# Side-chain swaps in a minibinder against a sponge death domain-containing protein

The target was a death domain-containing protein from Amphimedon queenslandica.

Target sequence, possibly a single domain: MDRKPEVSELLEWLDELTRWKKFGTFLPGIRPHDLDIIEDEENRADNRKIALFGKWLRVYPEANWGHVIDALKKANEKELVEKVKKKLGILPVAKAGEEMVDGQEEADKEEMVDVN

Starting binder sequence: DDDDDEDEEAITIAIYADFLDIFKKYGARGEYFTAEFAAAYIRWRLKKAKKKLKKKKKKKKKKKKKK

This is the structural model for those sequences.
């Protein structure tokens, strides 16, 4: 899809994305140095994701959903790839869309922030 | 992990303070967030925080009854 992502869509549709840094390495316009700065300056996964999305949309004005899908594929985020395609209306197949349990939230997100 | 109703107000204040810190950091580097970006971030964080707080209240209620 050649439509530019809105920040609300990125935050909500990629809410389950925990490996933000790996995903970021595949975004055009984002350098590994950019990811290291974000990781060092933010200690919450939520803040790291918004810093990444904001940086990317600013430095790469040609951003579109195709770039997001490609980066998710390269980061091996298959479930998110399907979710994004479903939200965009590209994948009408009855693949049991999965949003069932959203939780996946363990309280250890803060430790993941430190590991980055 | 707070468990009373005042937690929602404190969480909201903390989220706004957190956003102001992010805006100050990235604005100073020529990186900016639009007003749309700010609103989306704050709404998203509040939605998640409220969801987690409701789950904690349910767990605490169950523990009291079983003890």
């Amino acid at each position: 899809m050649d439509r530019k992502p809105e920040v609300s869509e990125l935050l909500e549709w990629l809410d389950e994305l925990t490996r933000w840094k790996k995903f970021g390495t595949f975004l055009p316009g984002i350098r590994p140095h950019d990811l290291d700065i974000i990781e060092d300056e933010e200690n919450r996964a939520d803040n790291r994701k918004i810093a990444l999305f904001g940086k990317w949309l600013r430095v790469y004005p040609e951003a579109n959903w195709g770039h997001v899908i490609d980066a998710l594929k390269k980061a091996n985020e298959k479930e998110l790839v399907e979710k994004v395609k479903k939200k965009l209306g590209i994948l009408p197949v009855a693949k049991a869309g999965e949003e069932m349990v959203d939780g996946q939230e363990e309280a250890d997100k803060e430790e993941m922030v430190d590991v980055n | 992990d707070d468990d009373d109703d005042e937690d929602e107000e404190a969480i909201t204040i903390a989220i706004y303070a957190d956003f102001l810190d992010i805006f100050k950091k990235y604005g100073a580097r020529g990186e900016y967030f639009t007003a749309e970006f700010a609103a989306a971030y704050i709404r998203w964080r509040l939605k998640k925080a409220k969801k987690k707080l409701k789950k904690k209240k349910k767990k605490k209620k169950k523990k009291k009854k079983k003890k």

All structures and binding outcomes below were computed, and none was measured.

## K51R

Swapping K to R at position 51 left predicted binding about the same. The binder's second helix kept its positive charge, and the model could not place either version on the target with confidence. The starting design remained the current lead.

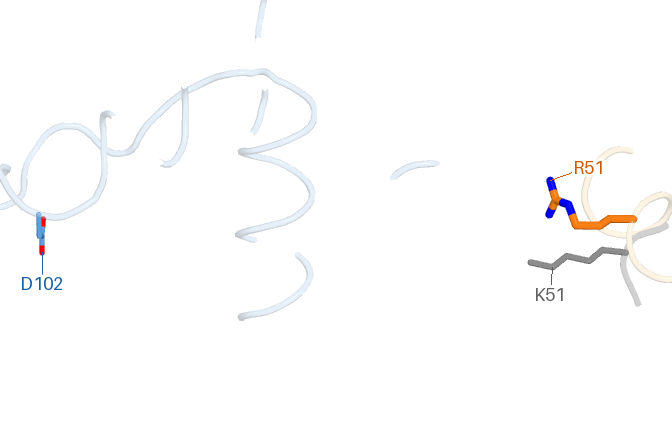
Binder swap K51R near target D102, with the old side chain in gray, the new one in orange and the target in blue. Dashes in these pictures mark polar contacts in a single prediction; a bond that most other predictions lack is treated as absent in the text.

## E8V

E to V at position 8 made no appreciable difference to the prediction and was not kept. Trading an acid for a small hydrophobic group in the first helix still produced no reliable binding mode.

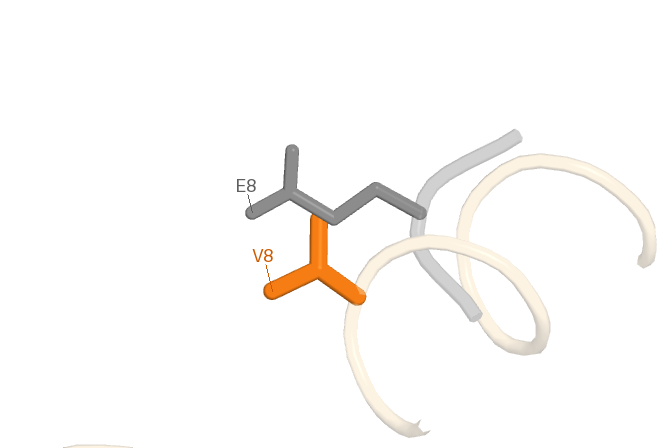
Binder swap E8V, with no target residue close enough to draw.

## Y26R, E31K, E36W and A40Q

Y to R at position 26, E to K at position 31, E to W at position 36 and A to Q at position 40 together gave a predicted loss. They made the region around the loop between the helices more positive, but with neither design reliably placed, contacts could not explain the result.

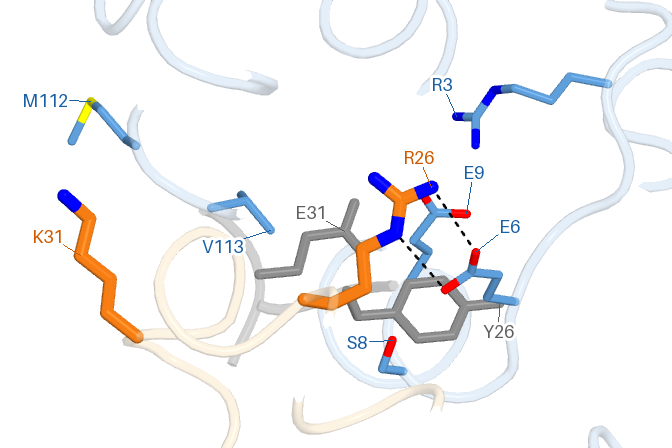
Binder swaps Y26R and E31K near target R3, E6, S8 and E9, with the old binder laid onto the new pose.

## F37V and W44F

With F to V at position 37 and W to F at position 44, the design was more likely to bind, by the model. A defined interface appeared along the second helix: binder V37 rested against target V7 and I50, and binder F44 lay across target L11, E12 and D15. Smaller hydrophobic side chains may have let the helix settle, although neither swap was tested alone. This variant became the current lead.

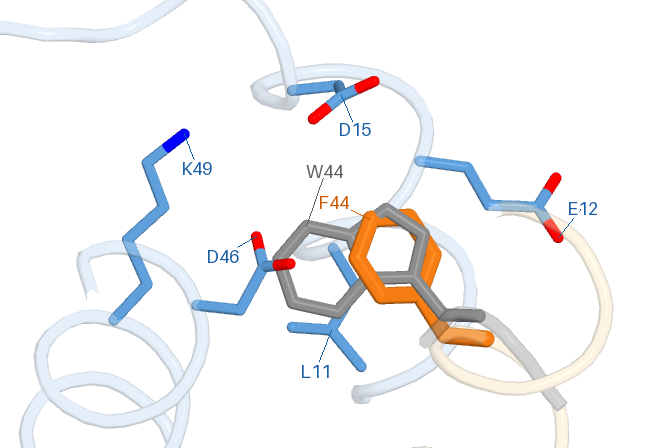
Binder swap W44F beside target L11, E12, D15, D46 and K49.

## R29H, Y41F and F44H

Predicted affinity was lower after R to H at position 29, Y to F at position 41 and F to H at position 44. In the current lead, binder R29 formed a salt bridge with target E41, and binder Y41 hydrogen-bonded to target N47. The swaps removed a full charge and a hydroxyl, and made the ring facing target L11 more polar. Any of these could have contributed, and the binder's placement became uncertain.

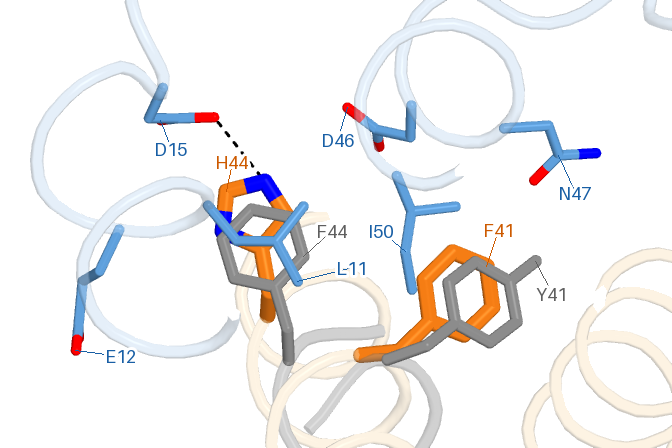
Binder swaps F44H and Y41F with target L11, E12, D15, D46, N47 and I50.

## D18Q, K25H and G30Q

A large predicted loss followed D to Q at position 18, K to H at position 25 and G to Q at position 30. Binder D18 and G30 had only grazed the target, whereas K25 had paired with target E42 and hydrogen-bonded to the backbone of target E41. Histidine, shorter and mostly neutral, was probably a poor substitute, though losing glycine could also have strained the loop. No dependable binding mode remained.

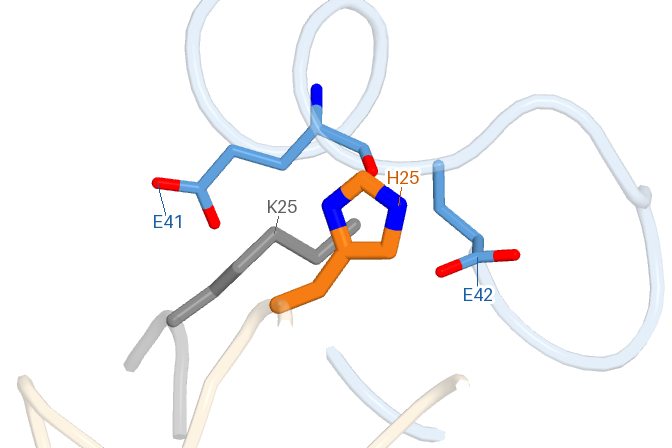
Binder swap K25H beside target E41 and E42.

## T12K and K25R

T to K at position 12 with K to R at position 25 left predicted affinity essentially unchanged, so the current lead stood. Binder position 12 had no lasting contact in either form. Binder R25 kept the salt bridge to target E42 and leaned against target E41 in place of the backbone hydrogen bond, suggesting that either long, positive side chain suited this acidic patch.

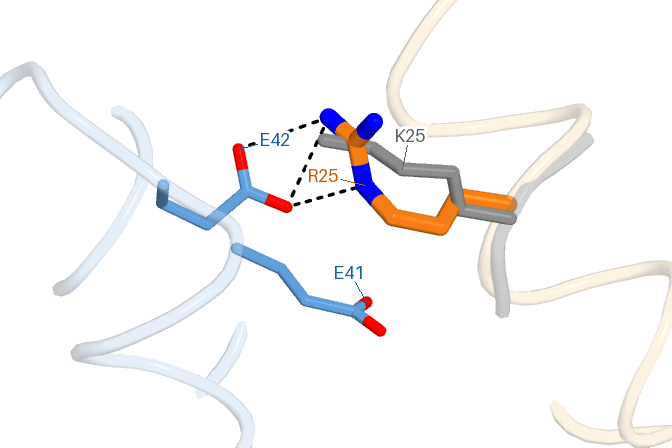
Binder swap K25R beside target E41 and E42.

## I22L, K25R, Y26W and F44Y

I to L at position 22, K to R at position 25, Y to W at position 26 and F to Y at position 44 produced a predicted gain. Binder L22 reached target E42 as well as N47, while binder R25 preserved the salt bridge to E42. Binder W26 retained tyrosine's contact with target A51 and hydrogen bond to E42, and its larger ring also reached target I38. Nearby, binder R29 gained contact with target I37.

On the second helix, binder Y44 added contact with target D46 and a hydrogen bond to target D15. Broader coverage plausibly helped, but no single swap could be credited. All four entered the current lead.

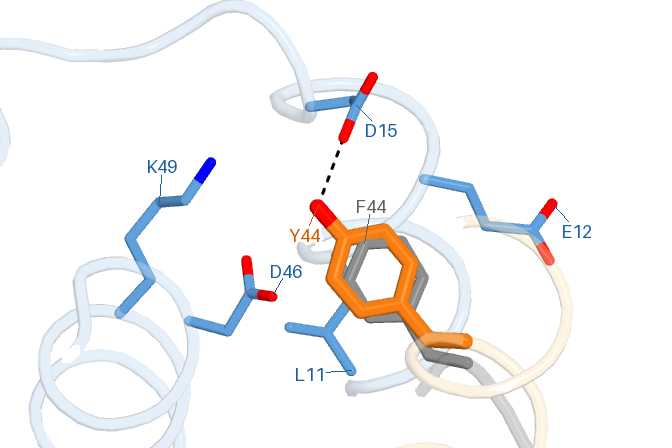
Binder swap F44Y with target L11, E12, D15, D46 and K49.

## A40M and R45N

The model rated A to M at position 40 with R to N at position 45 as far less likely to bind. Binder A40 had sat against target S8, and binder R45 had formed a salt bridge with target D46 despite lying near the positive target R44. The variant could not be placed reliably. Methionine may have crowded a close approach, while asparagine lacked arginine's reach and charge.

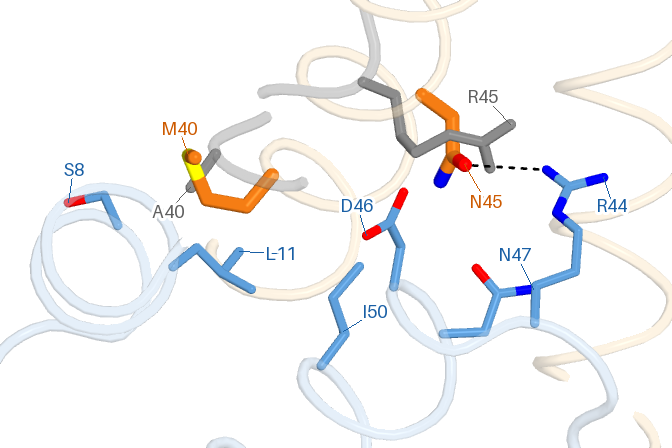
Binder swaps A40M and R45N with target S8, L11, R44, D46, N47 and I50.

## D3L

Predicted affinity was higher with D to L at position 3, and the swap was carried forward. Neither residue made a persistent target contact from the binder's N-terminal loop, and a salt bridge between binder D18 and target R44 disappeared. The contacts did not explain the gain.

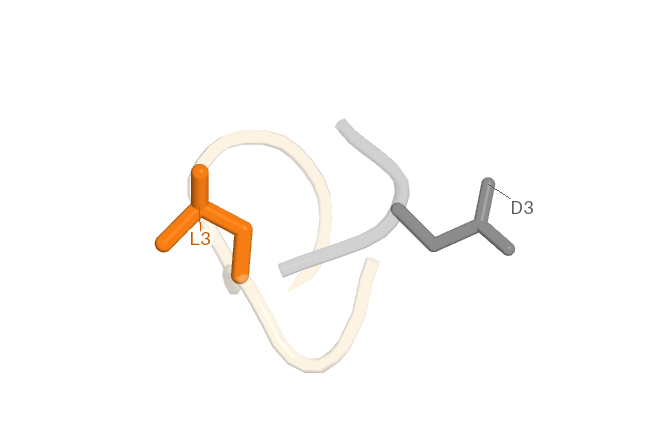
Binder swap D3L, with the old binder laid onto the new pose and no target residue close enough to draw.

## V37Y and Y44F

V to Y at position 37 and Y to F at position 44 brought a predicted loss. Binder Y37 touched target V7 and G54, whereas valine had touched I50, and binder F44 lacked the hydrogen bond to target D15. Among other changes, binder W26 exchanged target I37 and I38 for I50. The bulk at binder position 37 may have disturbed the fit, but its effect was not separated from that of the missing hydroxyl.

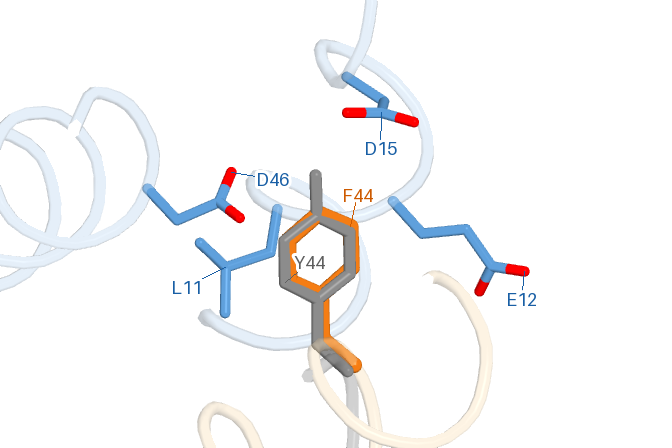
Binder swap Y44F beside target L11, E12, D15 and D46.

## R25Y, E31K and R45F

Predicted affinity was much lower with R to Y at position 25, E to K at position 31 and R to F at position 45. Binder R25 had paired with target E42, binder E31 had paired with target K55 and R58, and binder R45 had rested on target D46. Each swap removed or reversed a complementary charge, which may be why the model no longer found a convincing placement.

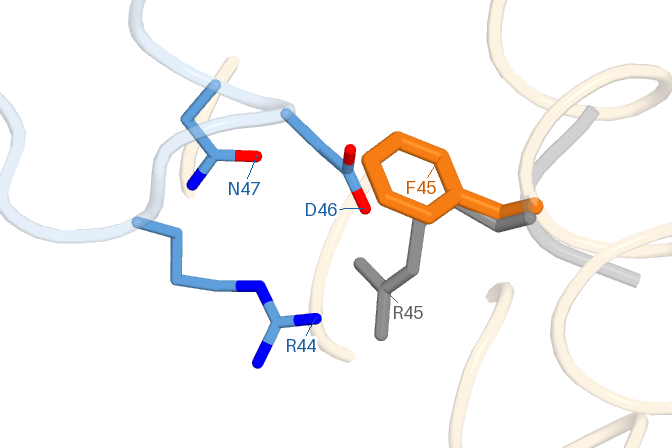
Binder swap R45F near target R44, D46 and N47, with the variant laid onto the earlier design's pose.

## R45N and K59A

R to N at position 45 with K to A at position 59 made binding less likely, by the model. Binder N45 only brushed target D46, where arginine had made fuller contact. Binder Y41 also lost contact with D46, and binder Y44 no longer lay against target D15. Since binder position 59 had no stable contact before or after, the shorter residue at 45 was the likelier cause.

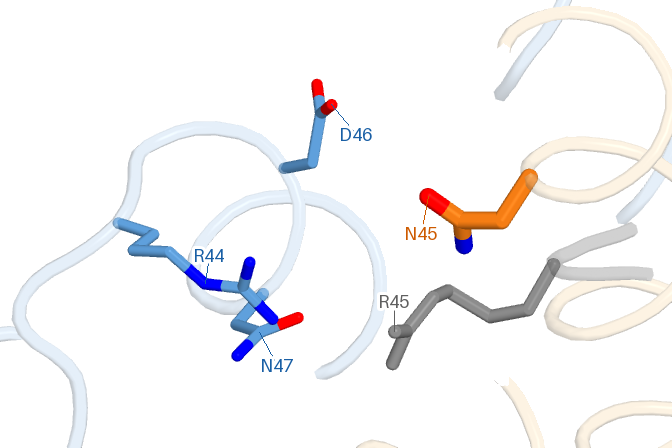
Binder swap R45N near target R44, D46 and N47.

## W26F and Y41W

W to F at position 26 and Y to W at position 41 caused a large predicted loss. Binder W26 had spanned target I37, I38, E41, E42 and A51. Phenylalanine touched only target I50 and A51 and could not donate the hydrogen bond to E42. Binder W41 still hydrogen-bonded to target N47 and touched I50, but lost D46, and the binder shifted on the target. Shrinking one ring while enlarging the other probably upset the fit.

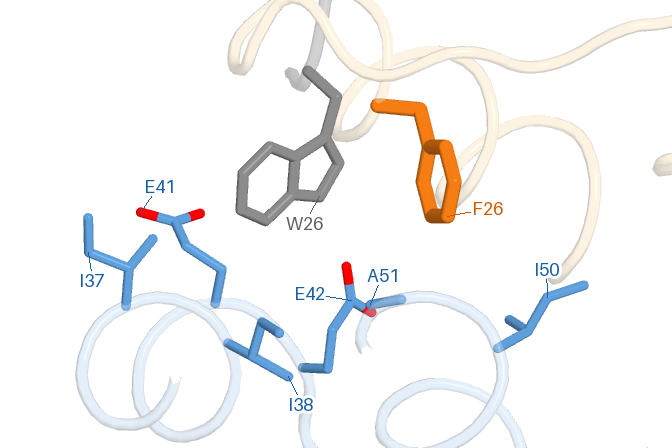
Binder swap W26F among target I37, I38, E41, E42, I50 and A51.

## Y32E, K51R and K55R

The prediction stayed about level after Y to E at position 32, K to R at position 51 and K to R at position 55. The binder's loop lost a glancing contact with target R58, its R51 just reached target D15, and its position 55 still had no consistent partner. These sites appeared peripheral, and the swaps were not kept. Binder W26 again exchanged target I37 and I38 for I50, so that rearrangement did not always signal a loss.

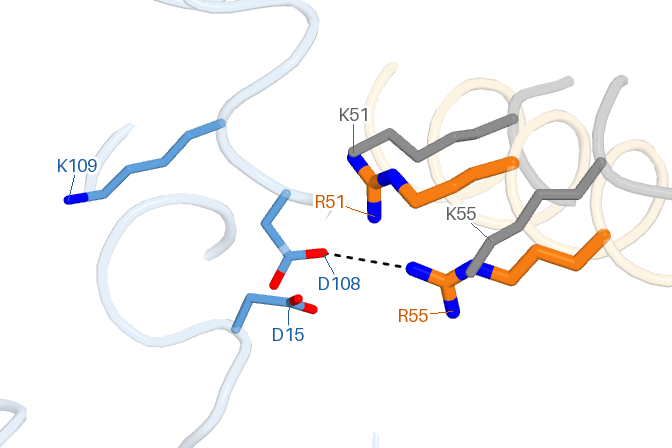
Binder swaps K51R and K55R with target D15, D108 and K109.

## R29K, E31Q and K47I

R to K at position 29, E to Q at position 31 and K to I at position 47 sharply lowered predicted affinity. Binder K29 kept the salt bridge to target E41 but no longer reached I37. Binder Q31 lost the bridges to target K55 and R58, and binder I47 lost the bridge to target E12. Binder W26 also covered less of the target. A new backbone hydrogen bond between binder Y32 and target R58 apparently could not offset these changes.

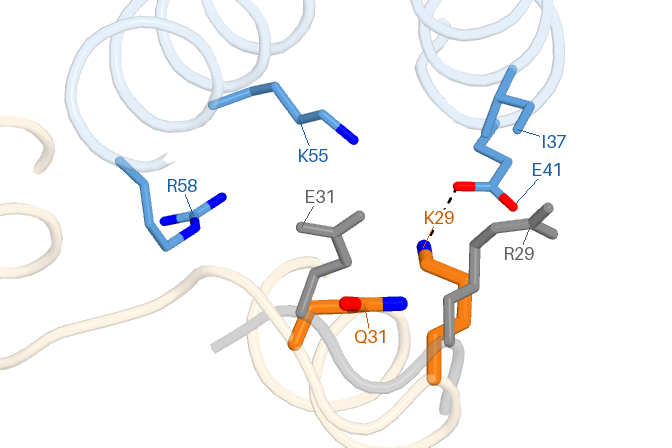
Binder swaps R29K and E31Q with target I37, E41, K55 and R58.

## I15V, Y44F and K54R

I to V at position 15, Y to F at position 44 and K to R at position 54 yielded a predicted gain, and the variant became the current lead. Binder positions 15 and 54 had no sustained target contact. Binder F44 gave up the hydrogen bond to target D15 and contact with D46, but stayed against L11, E12 and D15.

Meanwhile, binder V37 gained target V7, and binder Y41 gained target L11 and a hydrogen bond to the D46 backbone. Closer seating of the second helix may explain the result. The hydroxyl at binder position 44 appeared dispensable, pointing toward Y37 as the cause of the earlier loss with V37Y and Y44F.

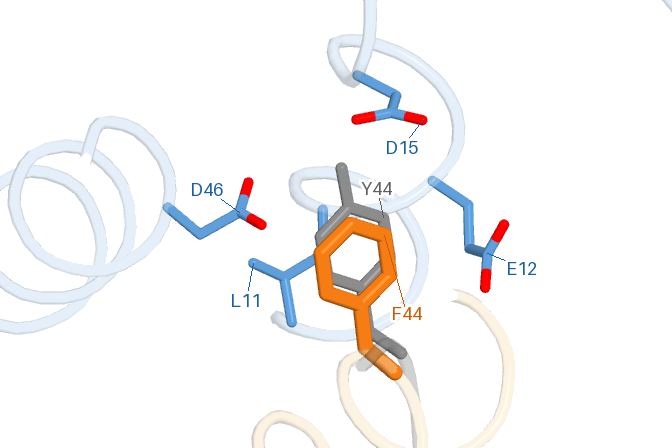
Binder swap Y44F with target L11, E12, D15 and D46.

## F44I and K47E

With F to I at position 44 and K to E at position 47, the design was far less likely to bind, by the model. Binder I44 touched target L11 and E12 but fell short of D15. Binder E47 put a negative charge beside target E12, where lysine had formed a salt bridge, and binder Y41 lost its contacts with target L11 and D46. Repulsion and reduced coverage could both have contributed.

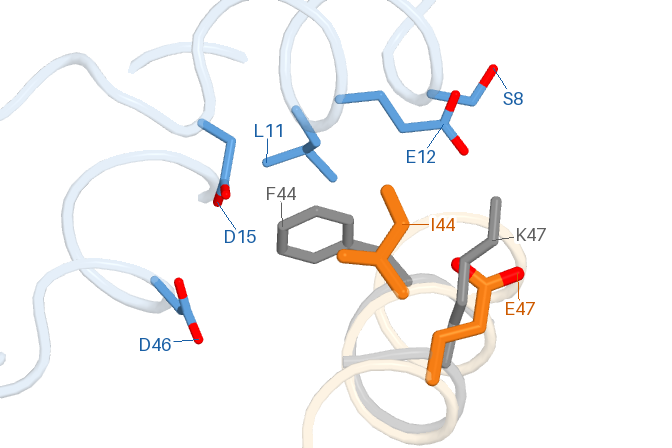
Binder swaps F44I and K47E with target S8, L11, E12, D15 and D46.

## The final design

The best design carried D3L, I15V, I22L, K25R, Y26W, F37V, W44F and K54R. By the model, it was far more likely to bind than the start, and its interface was predicted with confidence.

Final binder sequence: DDLDDEDEEAITIAVYADFLDLFKRWGARGEYFTAEVAAAYIRFRLKKAKKKLRKKKKKKKKKKKKK

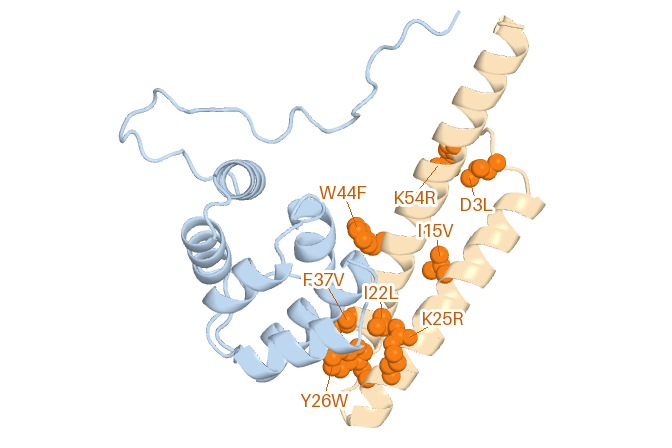
The final complex, with the target in pale blue, the binder in pale orange and side chains that differ from the start as orange spheres.

## What the predictions favored

The predictions favored well-fitted hydrophobic and aromatic side chains on both binder helices. On the first, L22 met target E42 and N47, while W26 covered target I37, I38 and A51 and hydrogen-bonded to E42. On the second, the small V37 and A40 fitted against target V7, I50 and S8. Binder Y41 combined ring contacts with hydrogen bonds to target D46 and N47, and either F or Y at binder position 44 covered target L11, E12 and D15.

Complementary charges surrounded these residues. Binder R25 and R29 paired with target E42 and E41, binder K47 with target E12, and binder K48 with target D15 and D46, while the long binder R45 lay against D46. Acidic binder D18 met target R44, and binder E31 met target K55 and R58.

The predictions disfavored variants that removed or reversed charge at binder positions 25, 29, 31, 45 or 47, added bulk at 37, 40 or 41, shrank W26, or put H or I at 44. Those swaps all came in combinations, so the case for avoiding any one of them remained an inference.